# Designing a minibinder against a Knr4/Smi1-like protein

The target is a Knr4/Smi1-like domain-containing protein from Pseudoduganella lutea.

Target sequence: MPNDMKFSSPDRKITESDINSVEATIGLLFPSVLRRQYLQSNGGVPEPYVYEDACIDTVVCEFIPIISDRGRCTAVSMYQNLVLDKGIVFLSYFPFAIDGGGDYFFADCSTEIAEVSFFSGELRSLIPLSIGISEFWMKLKPE

Starting binder sequence: MRERTVAELFEALAEIAERADARGHFTPEDKRAQHALHAEVRRQAPDVDLAPGQSPSDPDYYRAQRERYRR

Here is the predicted structure of the unmutated complex.
């Protein structure tokens, strides 16, 4: 099977030690599949980028970096705001990507496969996609 | 037709965001149009951050960026 997904415009390269520090700061351990993603690409714009299934049809705008030298908000600050402060999802859910309309994809870090859910601001509800993050990457398609 | 300037691209992004805000959501077509405009902005102005924390769905953000790129 070809693995032809790529990321453009990632933030700075990060190390295992950087990831360990993030985990300690937020009190959440990343599943191995998500940790490898951040080691390979700290954020970035995916290609391909369309996610479509029976429940949602959207564009993945960006995978969000966990550390940034560009003075932008990171997935850590989004976790602190959306999960710790506002409590819109369970504590094990980590926001790893955002769609074109500003809604978030969450990975359930209590699962080995990092199960993916989409929080719809329109519906004010979490929509489980019933796949792990590796399968989510494989399901992204071109327009 | 000539290639749009960065400022013109930001105005187009602001217009999509305004329509989506008036509707109450982004349609799939809005998201695709936004993605194409984001790609062209990144090509012409690679230092701009179009991602979360700077609110890529906010027309005021896009119009502020438009003013930075006017000549």
């Amino acid at each position: 099977m070809p693995n032809d997904m790529k990321f453009s415009s990632p933030d700075r390269k990060i190390t295992e030690s950087d990831i360990n520090s993030v985990e300690a700061t937020i009190g959440l351990l990343f599943p191995s599949v998500l940790r490898r993603q951040y080691l390979q690409s700290n954020g970035g714009v995916p290609e391909p980028y369309v996610y479509e299934d029976a429940c949602i049809d959207t564009v993945v705008c960006e995978f969000i970096p966990i550390i940034s030298d560009r003075g932008r908000c990171t997935a850590v600050s989004m976790y602190q705001n959306l999960v710790l402060d506002k409590g819109i999802v369970f504590l094990s859910y980590f926001p790893f990507a955002i769609d074109g309309g500003g809604d978030y994809f969450f990975a359930d870090c209590s699962t080995e496969i990092a199960e993916v859910s989409f929080f719809s601001g329109e519906l004010r509800s979490l929509i489980p996609l019933s796949i792990g993050i590796s399968e989510f990457w494989m399901k992204l398609k071109p327009e | 037709m000539r290639e749009r300037t960065v400022a013109e691209l930001f105005e187009a992004l602001a217009e999509i965001a305004e329509r989506a805000d008036a509707r109450g959501h982004f349609t799939p077509e809005d998201k695709r149009a936004q993605h194409a405009l984001h790609a062209e902005v990144r090509r012409q102005a690679p230092d701009v951050d179009l991602a979360p924390g700077q609110s890529p769905s906010d027309p005021d953000y896009y119009r502020a960026q438009r003013e930075r790129y006017r000549r």

Every structure and outcome here is computed, and none is measured in an experiment.

## P to A at position 52

The binder's loop residue P52 grazes target R72, C73, M78 and Y104. What happens when it becomes alanine?

Prediction: The replacement is neutral in silico, so the starting binder remains the parent sequence, the base for the next variant. A52 rests against target C73, while binder Q34 loses its hydrogen bond to the target's G100 backbone. The proline ring seems dispensable here.

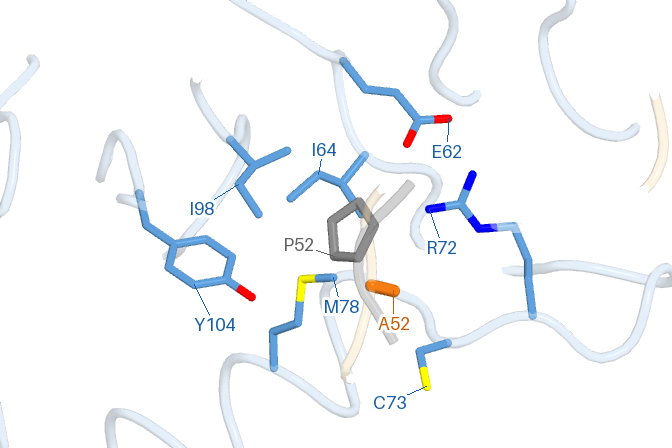
P to A at position 52 near target R72, C73 and M78, with the old side chain gray, the new one orange and target residues blue. Each close-up shows one of several predicted models, with close polar atoms joined by dashes; some don't hold up in repeat predictions, and the text doesn't count them.

## K to F at position 31 and R to I at position 42

In the binder's second helix, K31 forms a salt bridge with target D99, hydrogen bonds to T58 and touches V59 and G100. Binder R42 lies against target V45. Can hydrophobic residues take their places?

Prediction: The modelled interaction gets much weaker, and the variant is dropped. It cannot be placed reliably on the target. Losing lysine's charge is a plausible cause, but the two replacements cannot be separated.

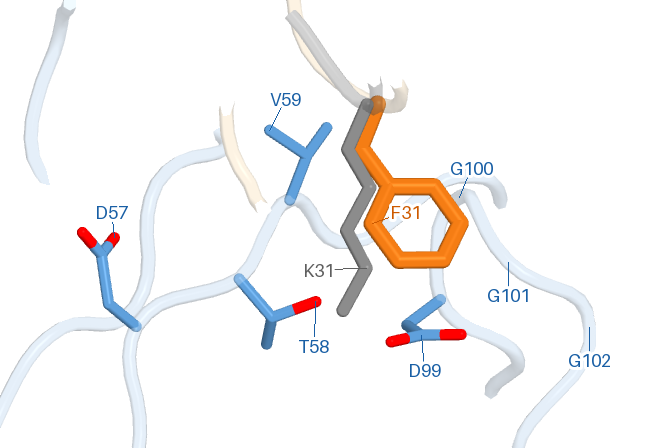
K to F at position 31, overlaid on the parent pose near target T58, V59 and D99.

## H to D at position 35 and R to N at position 42

On the same helix, H35 sits against target Y49 and V59, and R42 against V45. How do aspartate and asparagine fare?

Prediction: The calculation strongly disfavors the pair and finds no dependable binding position. A carboxylate may suit the hydrophobic patch poorly, though N42 could also be responsible.

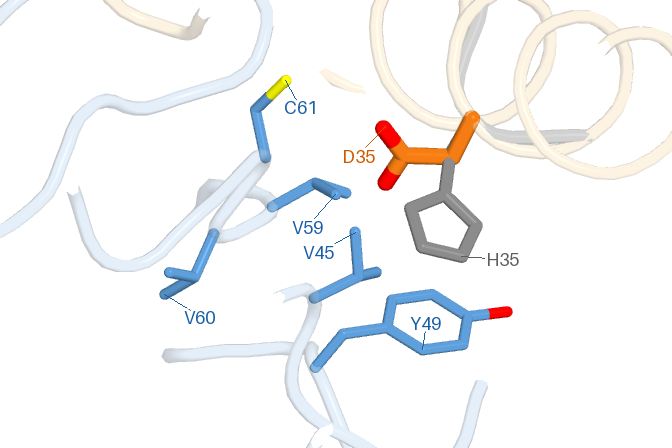
H to D at position 35, overlaid on the parent pose near target Y49 and V59.

## H to Y at position 35

What if binder H35 alone changes, presenting a larger ring to target Y49 and V59?

Prediction: This variant underperforms in silico. Y35 keeps both partners and adds target C61. Meanwhile, binder K31 moves from target T58 and V59 toward D99 and D103, and binder Q34 hydrogen bonds to the G101 backbone. These contacts do not clearly explain the decline.

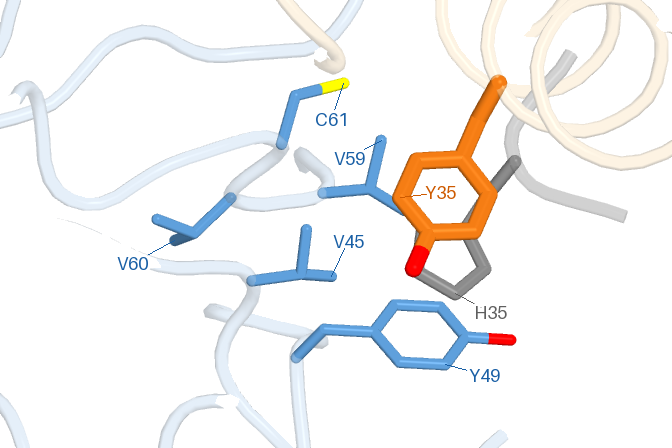
H to Y at position 35 beside target Y49, V59 and C61.

## G to E at position 53

The binder's loop residue G53 only brushes target C73 and M78. What does an acidic side chain do here?

Prediction: The modelled interaction is about as strong as before, and glycine stays. E53 forms a salt bridge with target R72, touches C73 and hydrogen bonds to its backbone. The cost of shedding water may offset these gains.

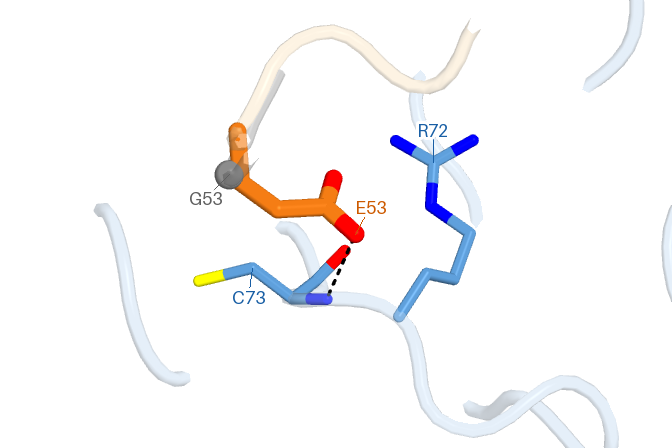
G to E at position 53 beside target R72 and C73.

## D to W at position 49

Binder D49, also in the loop, lies against target R72 in a salt bridge. How does tryptophan compare?

Prediction: The variant is predicted to bind worse. W49 loses target R72 and only skims R70, suggesting that the bulky ring finds nothing to make up for the lost contact.

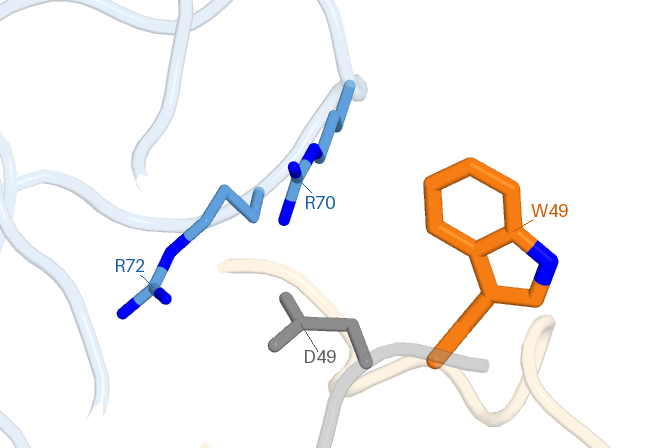
D to W at position 49 near target R70 and R72.

## R to Q at position 42

Binder R42 leans on target V45. Can uncharged glutamine stand in?

Prediction: The replacement is predicted to be neutral and is not kept. Q42 has no lasting contact, but the binder shifts: its H35 reaches target C61, and its K31 trades T58 and V59 for closer contact with D99 and a salt bridge to D103. That rearrangement may compensate.

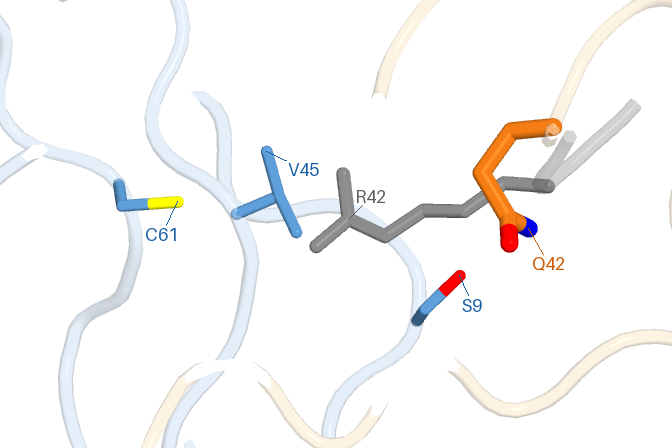
R to Q at position 42 near target S9, V45 and C61.

## R to K at position 42

Lysine preserves the positive charge of binder R42 beside target V45. Does the exchange matter?

Prediction: Modelled binding is far weaker, so arginine stays. K42 makes no persistent contact, but neither does the tolerated glutamine, so that loss alone does not explain the result. Positive charge is evidently not sufficient.

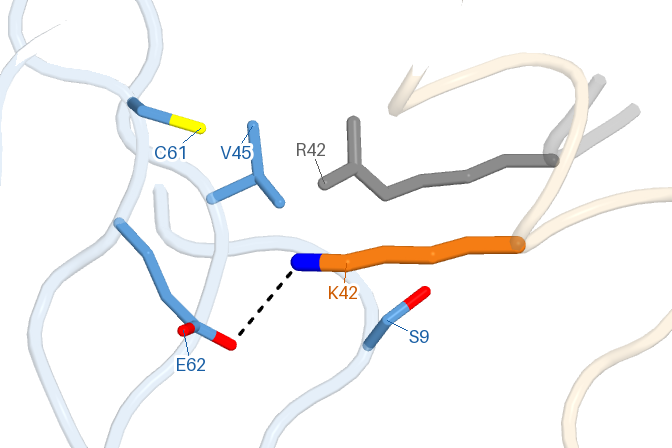
R to K at position 42 near target V45, C61 and E62.

## H to G at position 25

The binder's loop residue H25 touches target E122. What follows from removing its side chain?

Prediction: The calculation is essentially indifferent, and the parent sequence is unchanged. G25 has no stable partner, which suggests that the histidine contact contributes little.

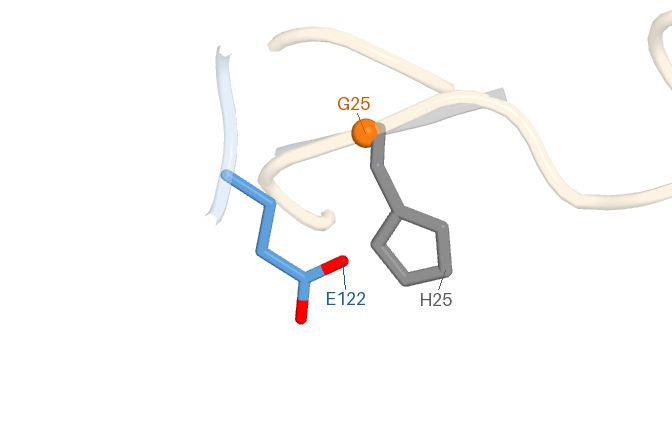
H to G at position 25 near target E122.

## H to Y at position 25 and D to V at position 49

Binder H25 meets target E122, while binder D49 pairs with target R72. What do tyrosine and valine do together?

Prediction: The variant outperforms in silico and becomes the parent sequence. Y25 still touches E122, and V49 lies against R72 without a salt bridge. Binder K31 leaves target T58 and V59, settles against D99 and G101, and gains a salt bridge to D103. Valine may suit the hydrocarbon stretch of arginine's side chain, but neither replacement can be credited alone.

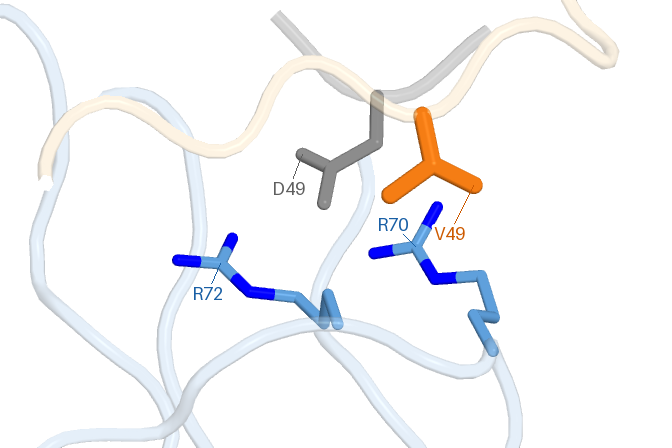
D to V at position 49 near target R70 and R72.

## P to I at position 56

In the binder's loop, P56 contacts target G102. What changes with isoleucine?

Prediction: The modelled interaction gets stronger, and I56 is carried forward. It extends across target G100, G101 and G102. Glycines leave their backbone accessible, and a branched hydrophobic side chain probably covers that surface more fully.

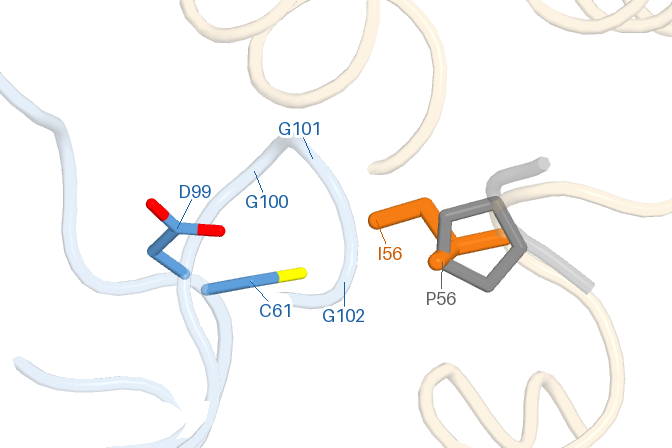
P to I at position 56 beside target G100, G101 and G102.

## Y to N at position 25 and P to K at position 52

Binder Y25 touches target E122, and binder P52 now nestles against target C61, E62 and I98. How are asparagine and lysine received?

Prediction: The pair is predicted to be strongly deleterious and is discarded. N25 hardly reaches E122, and K52 moves to target R72 and C73. Binder K31 returns toward T58 and V59, losing its D103 salt bridge. Poorer packing at either replaced position could contribute.

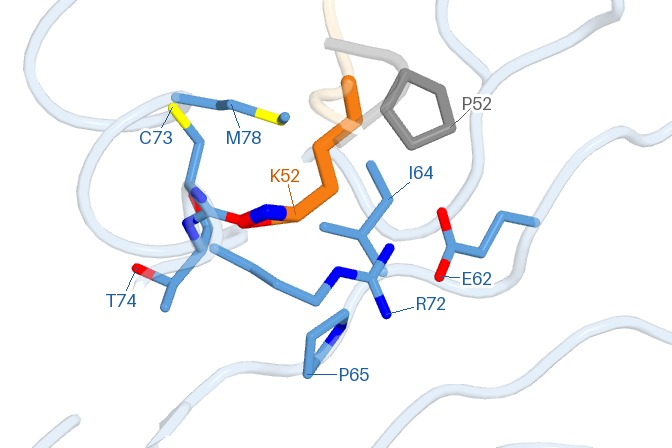
P to K at position 52 near target E62, R72 and C73.

## Q to E at position 54

The binder's loop residue Q54 rests on target C73. What does a similarly shaped acid do?

Prediction: The calculation favors E54, which joins the parent sequence. It has no consistent target contact itself. However, the backbone of binder P46 now hydrogen bonds to target R70, and binder L50 touches C73 with a hydrogen bond between their backbones. Binder P52 leaves C61, E62 and I98. The benefit is probably indirect, through a reseated loop.

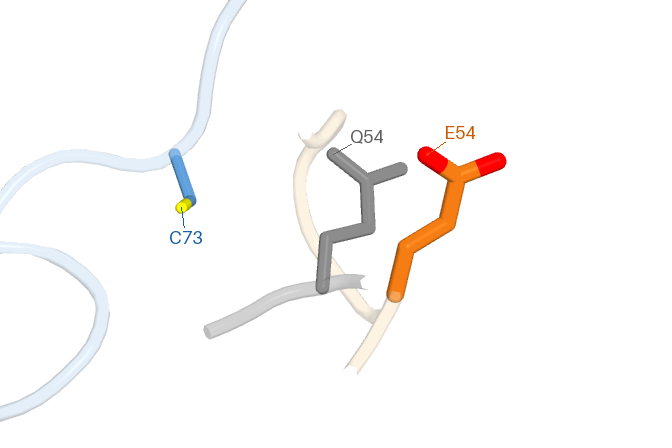
Q to E at position 54 near target C73.

## G to F at position 24

Binder G24, in a loop, lightly touches target G121 and R124. What happens with phenylalanine there?

Prediction: The variant is predicted to bind far worse, and its placement is uncertain. The ring may not fit, or the loop may need a backbone shape that glycine adopts easily.

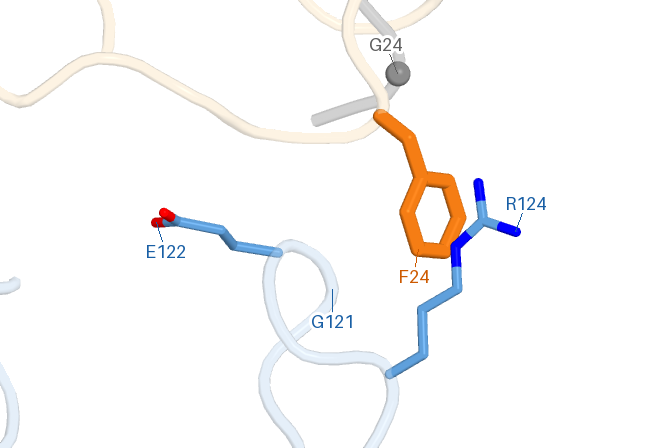
G to F at position 24, overlaid on the parent pose near target G121, E122 and R124.

## R to A at position 32

On the binder's second helix, R32 forms salt bridges with target D57 and E143 and touches V59. What is the effect of trimming it to alanine?

Prediction: The modelled interaction weakens sharply, and no reliable arrangement emerges. Alanine cannot pair with either acid, so those salt bridges likely help anchor the helix.

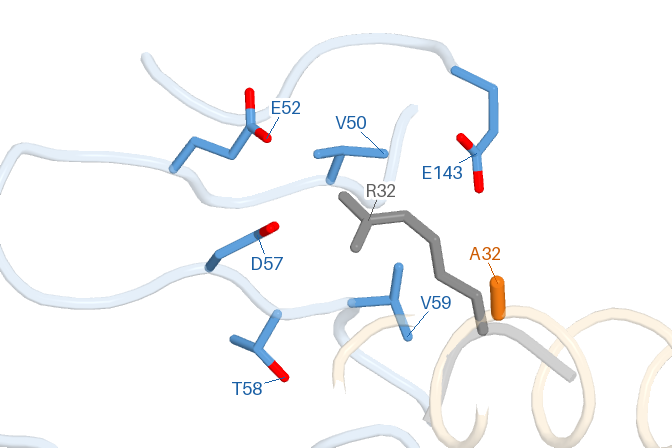
R to A at position 32, overlaid on the parent pose near target D57, V59 and E143.

## Q to F at position 34

The binder's helical Q34 hydrogen bonds to the backbone of target G100. Can an aromatic ring serve instead?

Prediction: This variant underperforms by a wide margin in silico. F34 touches G100, but its ring cannot supply the hydrogen bond. Binder P46 and L50 also release target R70 and C73. These losses apparently outweigh binder E54's new bonds to target N81 and K86.

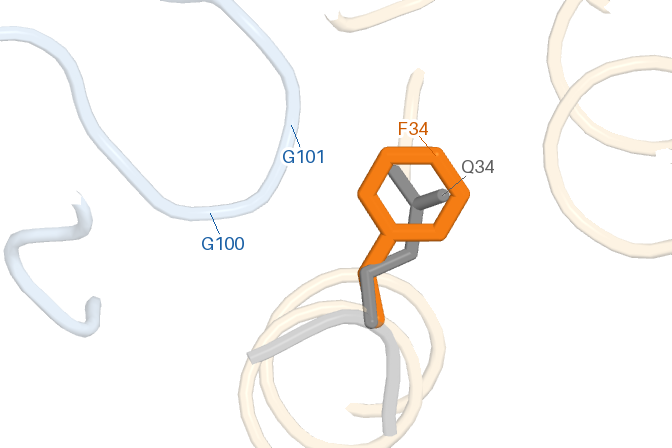
Q to F at position 34 beside target G100 and G101.

## K to R at position 31

Binder K31 lies along target D99, G100 and G101, with salt bridges to D99 and D103. How does arginine, also positive, compare?

Prediction: It is strongly disfavored by the calculation. The binder adopts a different pose, with R31 touching target L84 and hydrogen bonding to its backbone. The original site may suit lysine's compact tip better than a broad guanidinium group.

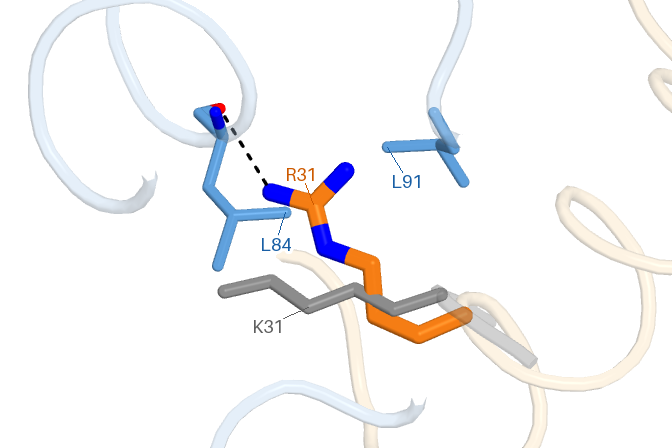
K to R at position 31 near target L84 and L91, with the parent binder overlaid on the new pose.

## V to G at position 49 and P to V at position 52

In the binder's loop, V49 contacts target R70 and R72, and P52 contacts R72 and C73. What do glycine and valine bring?

Prediction: Expected binding is much weaker, and neither replacement is kept. G49 loses its hold, while V52 meets target E62, R72 and M78. The backbone hydrogen bonds of binder P46 and L50 disappear, suggesting that one or both replacements unseat the loop.

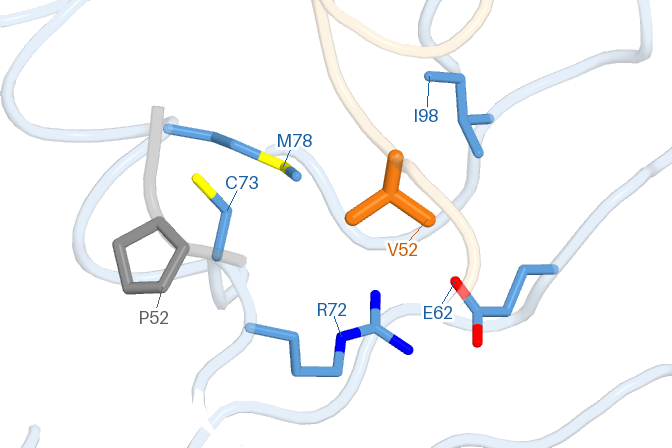
P to V at position 52 near target E62, R72 and M78, with the parent binder overlaid on the new pose.

## A to Q at position 51

The binder's loop residue A51 makes glancing contact with target G71, R72 and C73. Does a longer, polar side chain change anything?

Prediction: Computed binding is about the same, and alanine stays. Q51 skims the same residues, so this position probably lies at the edge of the interface.

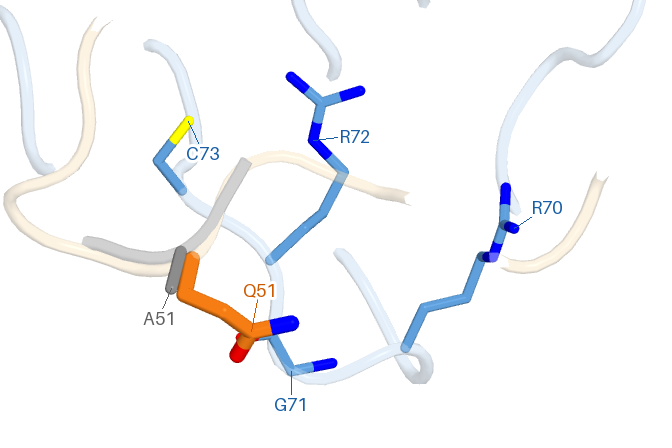
A to Q at position 51 near target G71, R72 and C73.

## The resulting binder

The best design carries H to Y at position 25, D to V at position 49, Q to E at position 54 and P to I at position 56. It is predicted to bind far better than the starting binder, and its interface is modelled with confidence.

Final sequence: MRERTVAELFEALAEIAERADARGYFTPEDKRAQHALHAEVRRQAPDVVLAPGESISDPDYYRAQRERYRR

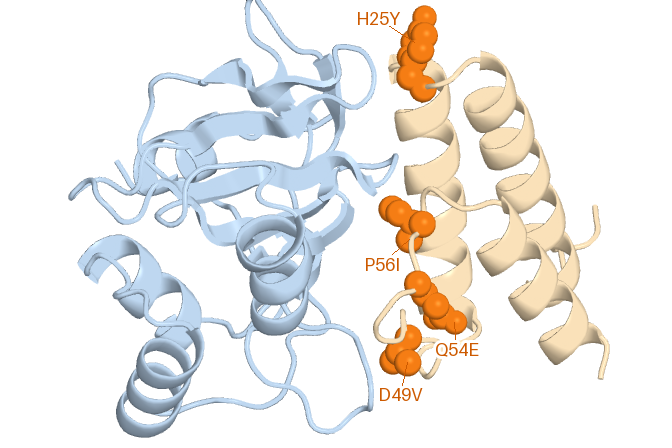
The final complex, with the target pale blue, the binder pale orange and side chains that differ from the start as orange spheres.

## What this target wants

On the binder's second helix, the predictions favor lysine at 31 for target D99 and D103, arginine at 32 for D57 and E143, and glutamine at 34 for the G100 backbone. Histidine is preferred to tyrosine at 35, against target Y49 and V59. Position 42 accepts arginine or glutamine.

In the binder's loops, the calculation favors hydrophobic I56, which ends up against target C61, I98, G101 and G102. Aromatic Y25, beside target E122, and compact V49, beside R70 and R72, are favored as a pair. Acidic E54 seems to help the backbone of binder P46 and L50 bond to target R70 and C73.

The predictions argue against bulky rings at binder positions 24, 34 and 49, and against trimming R32. They also warn against treating lysine and arginine as interchangeable: at both 31 and 42, that swap greatly weakens modelled binding.